A threonine on a helical face of the bacteriocin immunity protein from Streptococcus cuniculipharyngis marked the spot where the CDR loops of a designed nanobody converged. All the complexes described here were computed, and each mutation's effect on binding was estimated from the modelled interface rather than measured.

Target sequence: MCLTIDKEDKLMTEQENIRQVLADPKVQAKPKLSQLFSVALTRLDTEQASQVMPSLMYDISLYLTLNHYTAPKSVLDFAQTYQKTYHQARGIGSALRMLAQSLTSLK

Starting nanobody: QVQLQESGGGLVQAGGSLRLSCKASGIILRINNVTWYRQAPGKERELVALITTGGTIFTVDSVKGRFTISRDNVQNTVYLEMNNLKPEDTAVYYCNAFDLETREDYWGQGTQVTVSS

Numbering runs sequentially along each chain, without an antibody scheme. That threonine, target Thr42, was touched in the starting model by the nanobody's Asn33, Thr52, Thr53 and Leu100. To one side, CDR2 reached target Arg19, Leu22, Ala23, Leu41 and Asp45. To the other, CDR3 met target Gln35, Val39 and Asp59, while the framework lay against target Gln28, Pro31 and Ser34. All mutations were in the nanobody, and each variant was built on and compared with the best design so far.

Phe58Met, in CDR2, was predicted to bind far worse than the starting design. The phenylalanine had rested against target Leu22 and Ala23, and with methionine the nanobody could not be placed reliably. Methionine is hydrophobic too, but its flexible chain probably could not stand in for a broad, rigid ring on this patch.

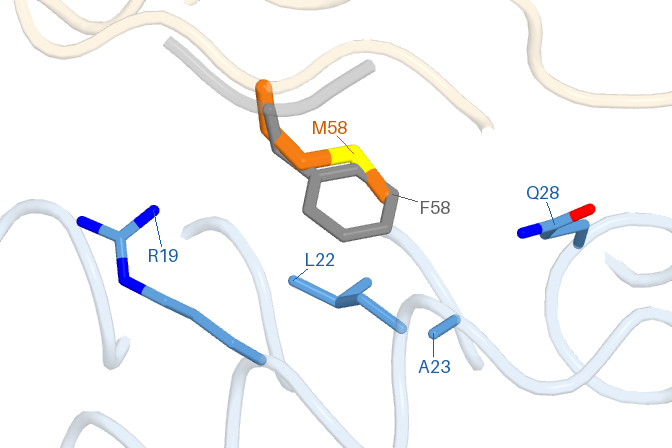
Phe58Met, with the old side chain in gray, the new one in orange, and target Arg19, Leu22, Ala23 and Gln28 in blue. Throughout, dashed lines are the polar contacts of just the one model drawn; the text goes by what most predictions agree on, which may be fewer bonds.

With Leu50His/Arg103Leu, predicted affinity decreased sharply. Leu50 in CDR2 had leaned on target Ser38, and Arg103 in CDR3 had formed a salt bridge with target Asp59. The variant gave no trustworthy pose. Leucine cannot supply that charge pairing and histidine puts a polar ring into a packing position, so either mutation or both could have been responsible.

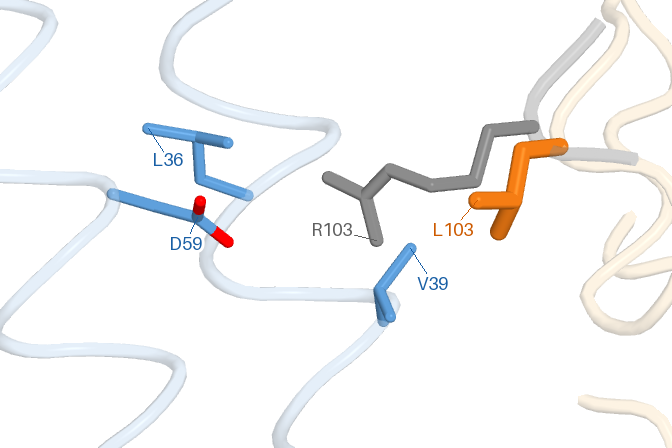
Arg103Leu near target Leu36, Val39 and Asp59, with the variant laid onto the earlier design's pose.

Gly54Ser was predicted to impair binding. This CDR2 glycine had only grazed target Asp45, and the serine variant's placement was uncertain, so the contacts explained little. The loop may rely on backbone angles that glycine adopts more easily than other residues.

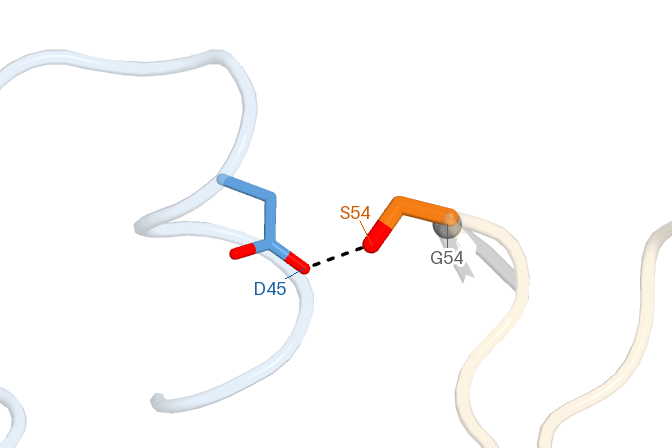
Gly54Ser beside target Asp45.

The modelled interaction got much weaker with Leu50Ser/Thr52Ile. Before the change, Leu50 had contacted target Ser38, while Thr52 had sat against target Thr42 and hydrogen-bonded to target Asp45. No dependable complex emerged afterwards. Serine offers less packing surface than leucine, and isoleucine lacks threonine's hydroxyl, but the two effects could not be separated.

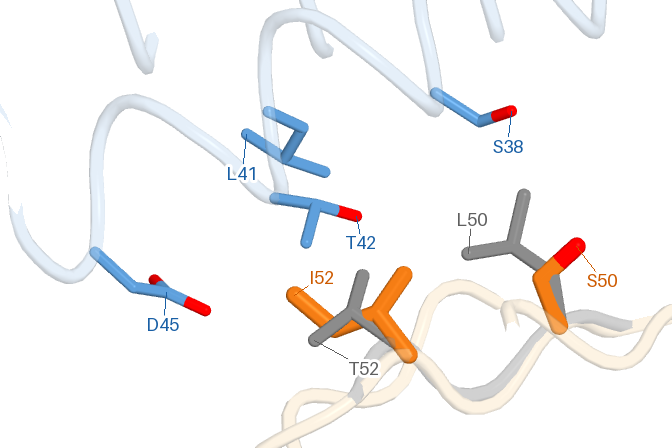
Leu50Ser/Thr52Ile superimposed on the earlier design's pose, with target Ser38, Leu41, Thr42 and Asp45.

Arg103Gln was predicted to be strongly deleterious. It removed the charge that had paired with target Asp59, and the model no longer settled on a clear binding mode. Glutamine is polar but shorter and neutral, which suggests that this position needed arginine's charge, its reach, or both.

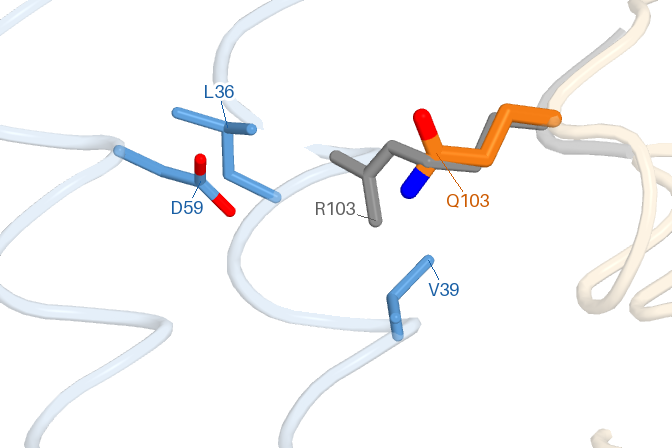
Arg103Gln overlaid on the earlier design's pose, alongside target Leu36, Val39 and Asp59.

In CDR1, Asn33Tyr caused a large drop in predicted affinity. Asparagine had hydrogen-bonded to the backbone of target Ser38 and to target Thr42, against which it also rested. The tyrosine variant could not be positioned with confidence. A plausible reading is that its ring was too bulky for a spot so close to the target helix.

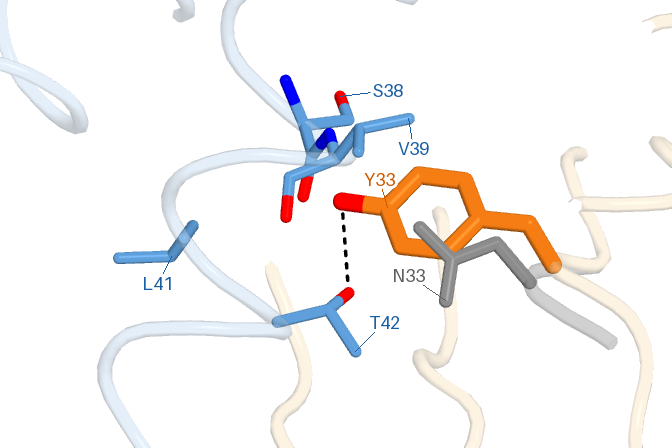
Asn33Tyr with target Ser38, Val39, Leu41 and Thr42.

Asn96Ser, at the base of CDR3, was predicted to bind worse. The asparagine had made only glancing contact with target Gln35, and the variant lacked a reliable pose. So marginal a contact hardly accounted for the loss, though the residue might have helped support the loop.

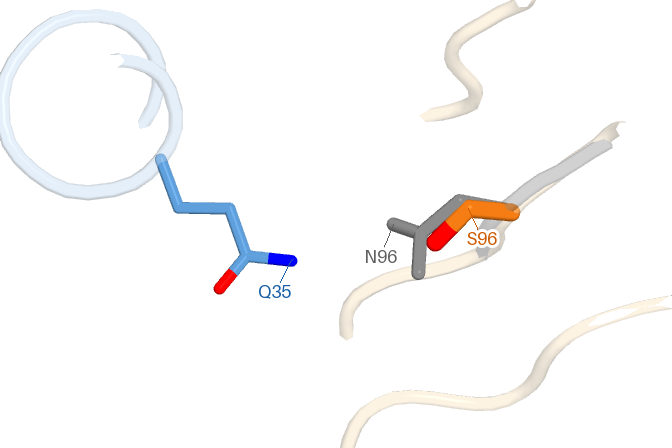
Asn96Ser and target Gln35, with the variant placed on the earlier design's pose.

Asp105Ser made the modelled interaction far weaker. The CDR3 aspartate had hydrogen-bonded to target Gln35, and without it the arrangement of the complex became doubtful. Serine can form hydrogen bonds as well, but it may have been too short, or a poorer acceptor than a carboxylate.

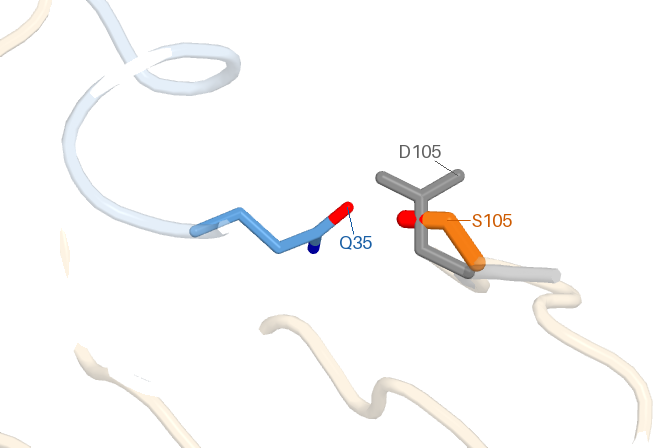
Asp105Ser next to target Gln35.

Predicted affinity decreased with Ile57Trp. This CDR2 residue had bonded to target Arg19 through its backbone, and no convincing pose was found for the variant. Tryptophan has the same backbone groups, so any harm was presumably indirect, perhaps from its bulk disturbing the local structure.

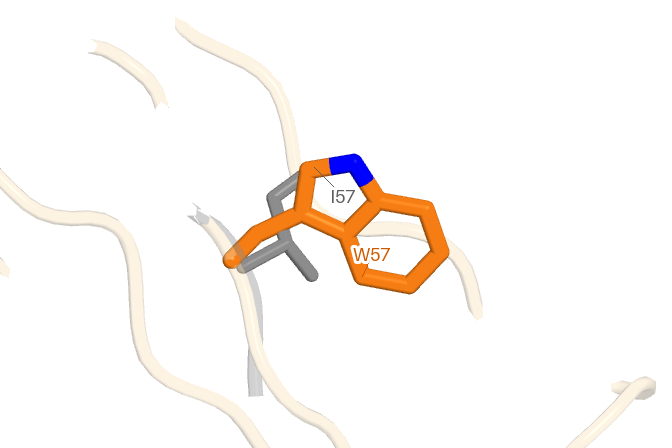
Ile57Trp, with no target residue close enough to be drawn.

Phe98Leu, in CDR3, was predicted to bind far better. Phenylalanine had lain across target Gln35 and Val39, whereas leucine kept only the Gln35 contact. Nearby, the nanobody's Arg103 now pressed against target Val39, and its Asp105 gained a salt bridge with target Lys32. The smaller hydrophobic side chain may have let the loop settle more comfortably on the helix. This variant replaced the starting design as the best so far.

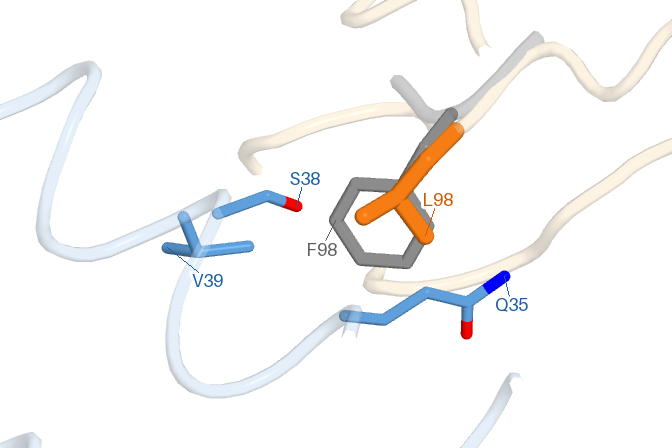
Phe98Leu facing target Gln35, Ser38 and Val39.

On that background, Phe58Asn was predicted to impair binding severely. In the best design so far, the ring covered target Arg19 as well as Leu22 and Ala23; with asparagine, the complex was poorly defined. A small polar amide was probably a bad match for that largely nonpolar surface.

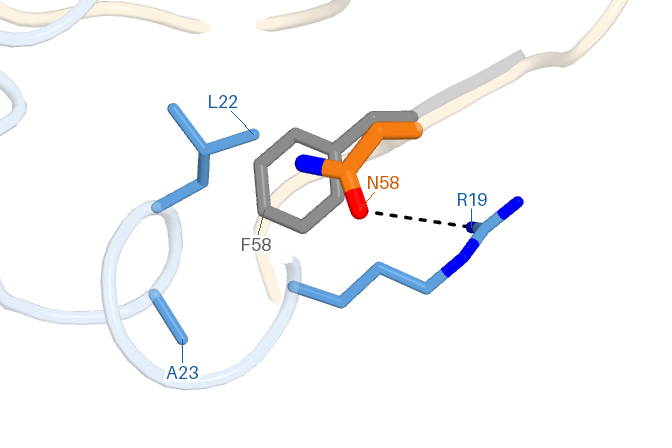
Phe58Asn with target Arg19, Leu22 and Ala23.

Asn33Gln was predicted to be roughly neutral. Glutamine kept hydrogen bonds to target Ser38 and Thr42 and rested on Ser38, but lost the bond to its backbone. Elsewhere, the Gly54 backbone bonded to target Asp45 and Leu98 reached target Val39, while Arg103 came near the like charge of target Arg43. The nanobody's Tyr37, Glu44 and Leu50 lost their respective contacts with target Ser34, Ala29 and Ser38. Gains and losses seemed to cancel, and the mutation was not kept.

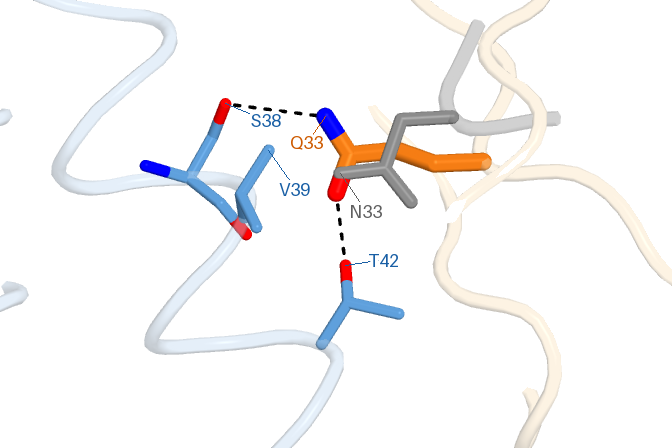
Asn33Gln beside target Ser38, Val39 and Thr42.

Ile57Asp left predicted affinity essentially unchanged and was not carried forward. The backbone hydrogen bond to target Arg19 survived the switch from a hydrophobic side chain to a charged one. That fits a position that contributes through its main chain, although the tryptophan result suggests a limit on size.

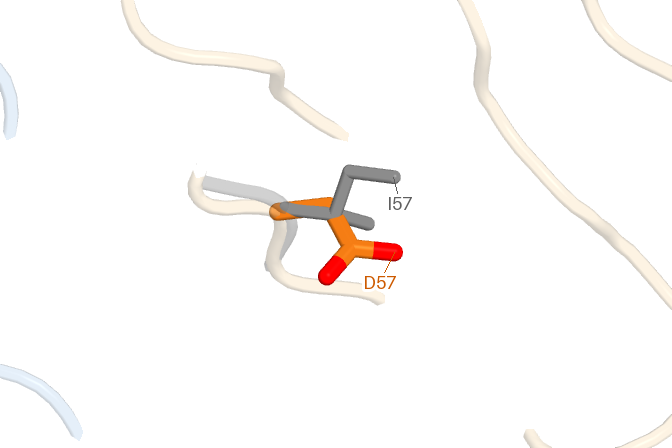
Ile57Asp, without any target residue near enough to show.

Gly54Arg/Leu98Glu was predicted to be highly deleterious. Where glycine had just brushed target Asp45, arginine lay against Asp45 and Thr46, and glutamate touched target Gln35 as leucine had. However, Thr52 lost its hydrogen bond to target Asp45, and Phe58 lost contact with target Arg19. Arginine may have displaced CDR2, or glutamate may have been costly to bury; the pair left this unresolved.

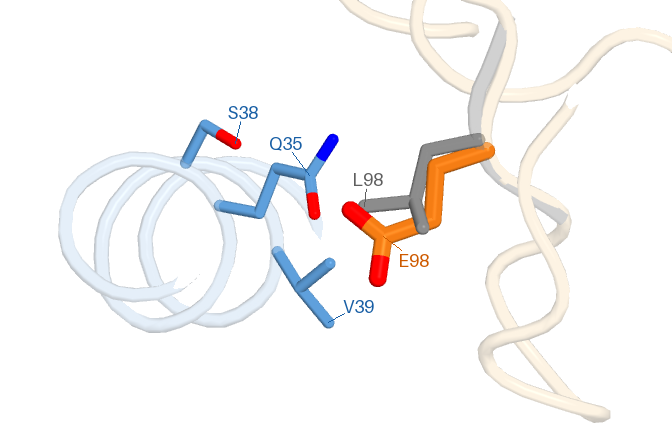
Leu98Glu with target Gln35, Ser38 and Val39.

With Leu50Pro, the nanobody was predicted to bind much worse. Leucine had sat against target Ser38, and the proline variant yielded no credible pose. Proline lacks a backbone NH and fits poorly in most beta strands, so it may have distorted the start of CDR2 as well as changing the packing.

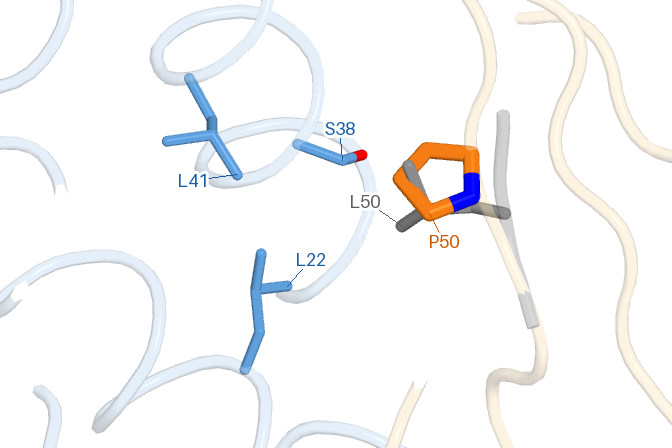
Leu50Pro among target Leu22, Ser38 and Leu41.

Phe58Ile greatly weakened the modelled interaction. Isoleucine touched target Arg19 and Leu41 but left Leu22 and Ala23, which the ring had covered. Its CDR2 neighbours suffered too: Thr52 lost its bond to target Asp45, Thr56 its contact with target Leu41, and Ile57 its backbone bond to target Arg19. Together with the methionine and asparagine results, this suggests that the ring's shape helped hold the loop in place.

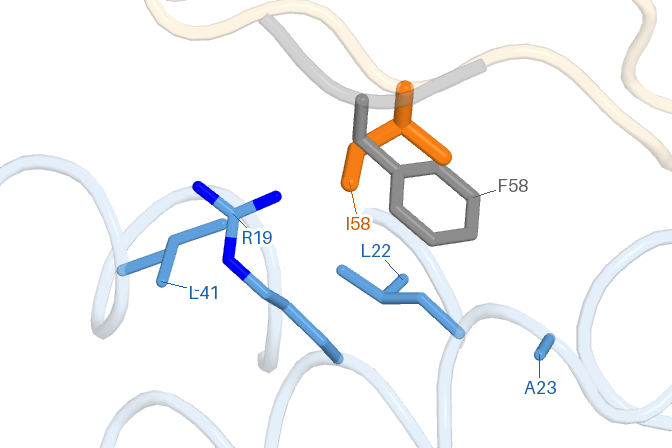
Phe58Ile near target Arg19, Leu22, Ala23 and Leu41.

Predicted affinity increased with Ile28Thr/Ile31Thr. Neither CDR1 position contacted the target consistently before or after, and the only interface change was that Thr53 stopped touching target Thr42, so the contacts did not explain the gain. Threonine keeps isoleucine's branching while adding polarity, which might have suited the loop. Both mutations joined Phe98Leu in the best design so far.

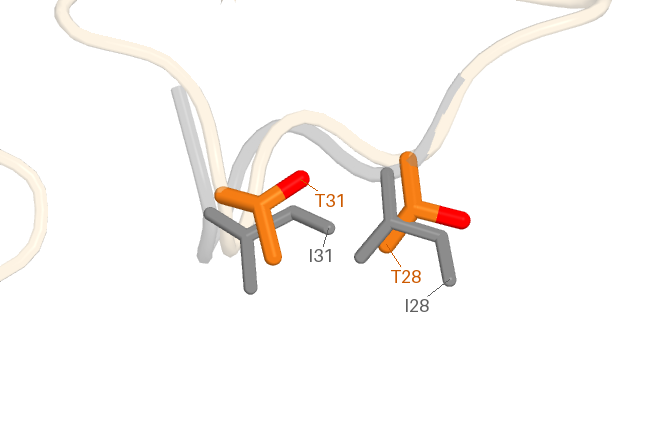
Ile28Thr/Ile31Thr, with no target residue within drawing range.

Asn33Leu was predicted to improve binding. It exchanged hydrogen bonds to target Thr42 and the Ser38 backbone for packing against target Ser38 and Val39. Thr53 regained target Thr42, the Gly54 backbone bonded to target Asp45, and Leu98 reached target Val39. In the framework, Tyr37 lost its bond to target Ser34, while Glu44 and Trp107 came away from target Ala29 and Pro31, respectively. Since glutamine was neutral and tyrosine strongly unfavorable in the models, moderate size probably mattered more here than hydrogen bonding, with a nonpolar surface suiting the target's valine. The mutation was kept.

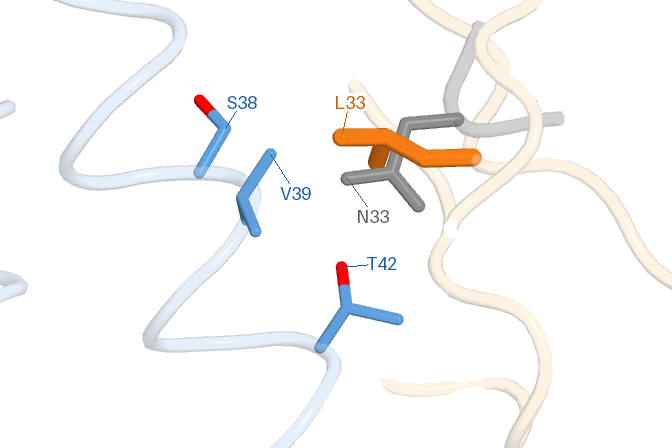
Asn33Leu against target Ser38, Val39 and Thr42.

The best design overall was therefore Ile28Thr/Ile31Thr/Asn33Leu/Phe98Leu. It was predicted to bind far better than the starting nanobody, and its interface was modelled with confidence.

Final sequence: QVQLQESGGGLVQAGGSLRLSCKASGITLRTNLVTWYRQAPGKERELVALITTGGTIFTVDSVKGRFTISRDNVQNTVYLEMNNLKPEDTAVYYCNALDLETREDYWGQGTQVTVSS

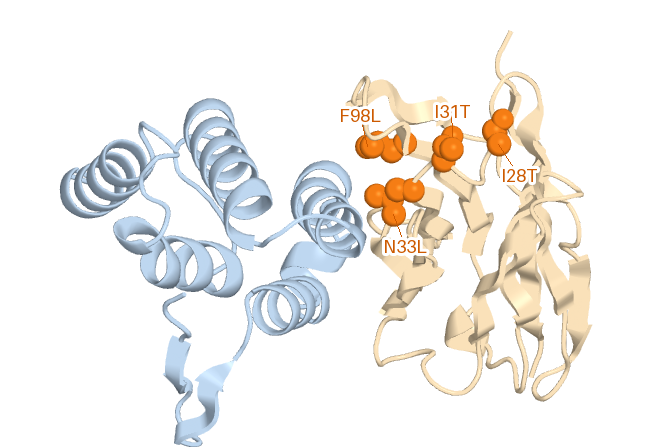
The whole final complex, with the target in pale blue, the nanobody in pale orange, and side chains that differ from the start as orange spheres.

Against this target, the predictions favored medium-sized aliphatic side chains at the centre of the interface: leucines at nanobody positions 33 and 98, alongside Leu50 and Leu100, covering the helix face formed by target Gln35, Ser38, Val39 and Thr42. The patch of target Arg19, Leu22 and Ala23 instead favored phenylalanine at position 58 over every replacement tried.

Around that core, the models favored specific polar partners, namely nanobody Arg103 for target Asp59 and nanobody Asp105 for target Gln35. In CDR2, Thr52, Thr56 and the Gly54 backbone hydrogen-bonded to target Asp45, although the threonines were never tested alone. Framework residues Tyr37, Arg45, Leu47 and Val60 completed the interface at target Gln28 and Pro31 and were never varied. Threonines at nanobody positions 28 and 31 were favored as a pair, despite making no steady contact.

The predictions argued against aromatic bulk at nanobody positions 33, 57 and 98, proline at 50, replacing Gly54 or shortening Asn96, and removing the charges at 103 and 105. They favored a close nonpolar fit on the central helix, even at the cost of some hydrogen bonds, with Phe58 and the charged CDR3 contacts left in place.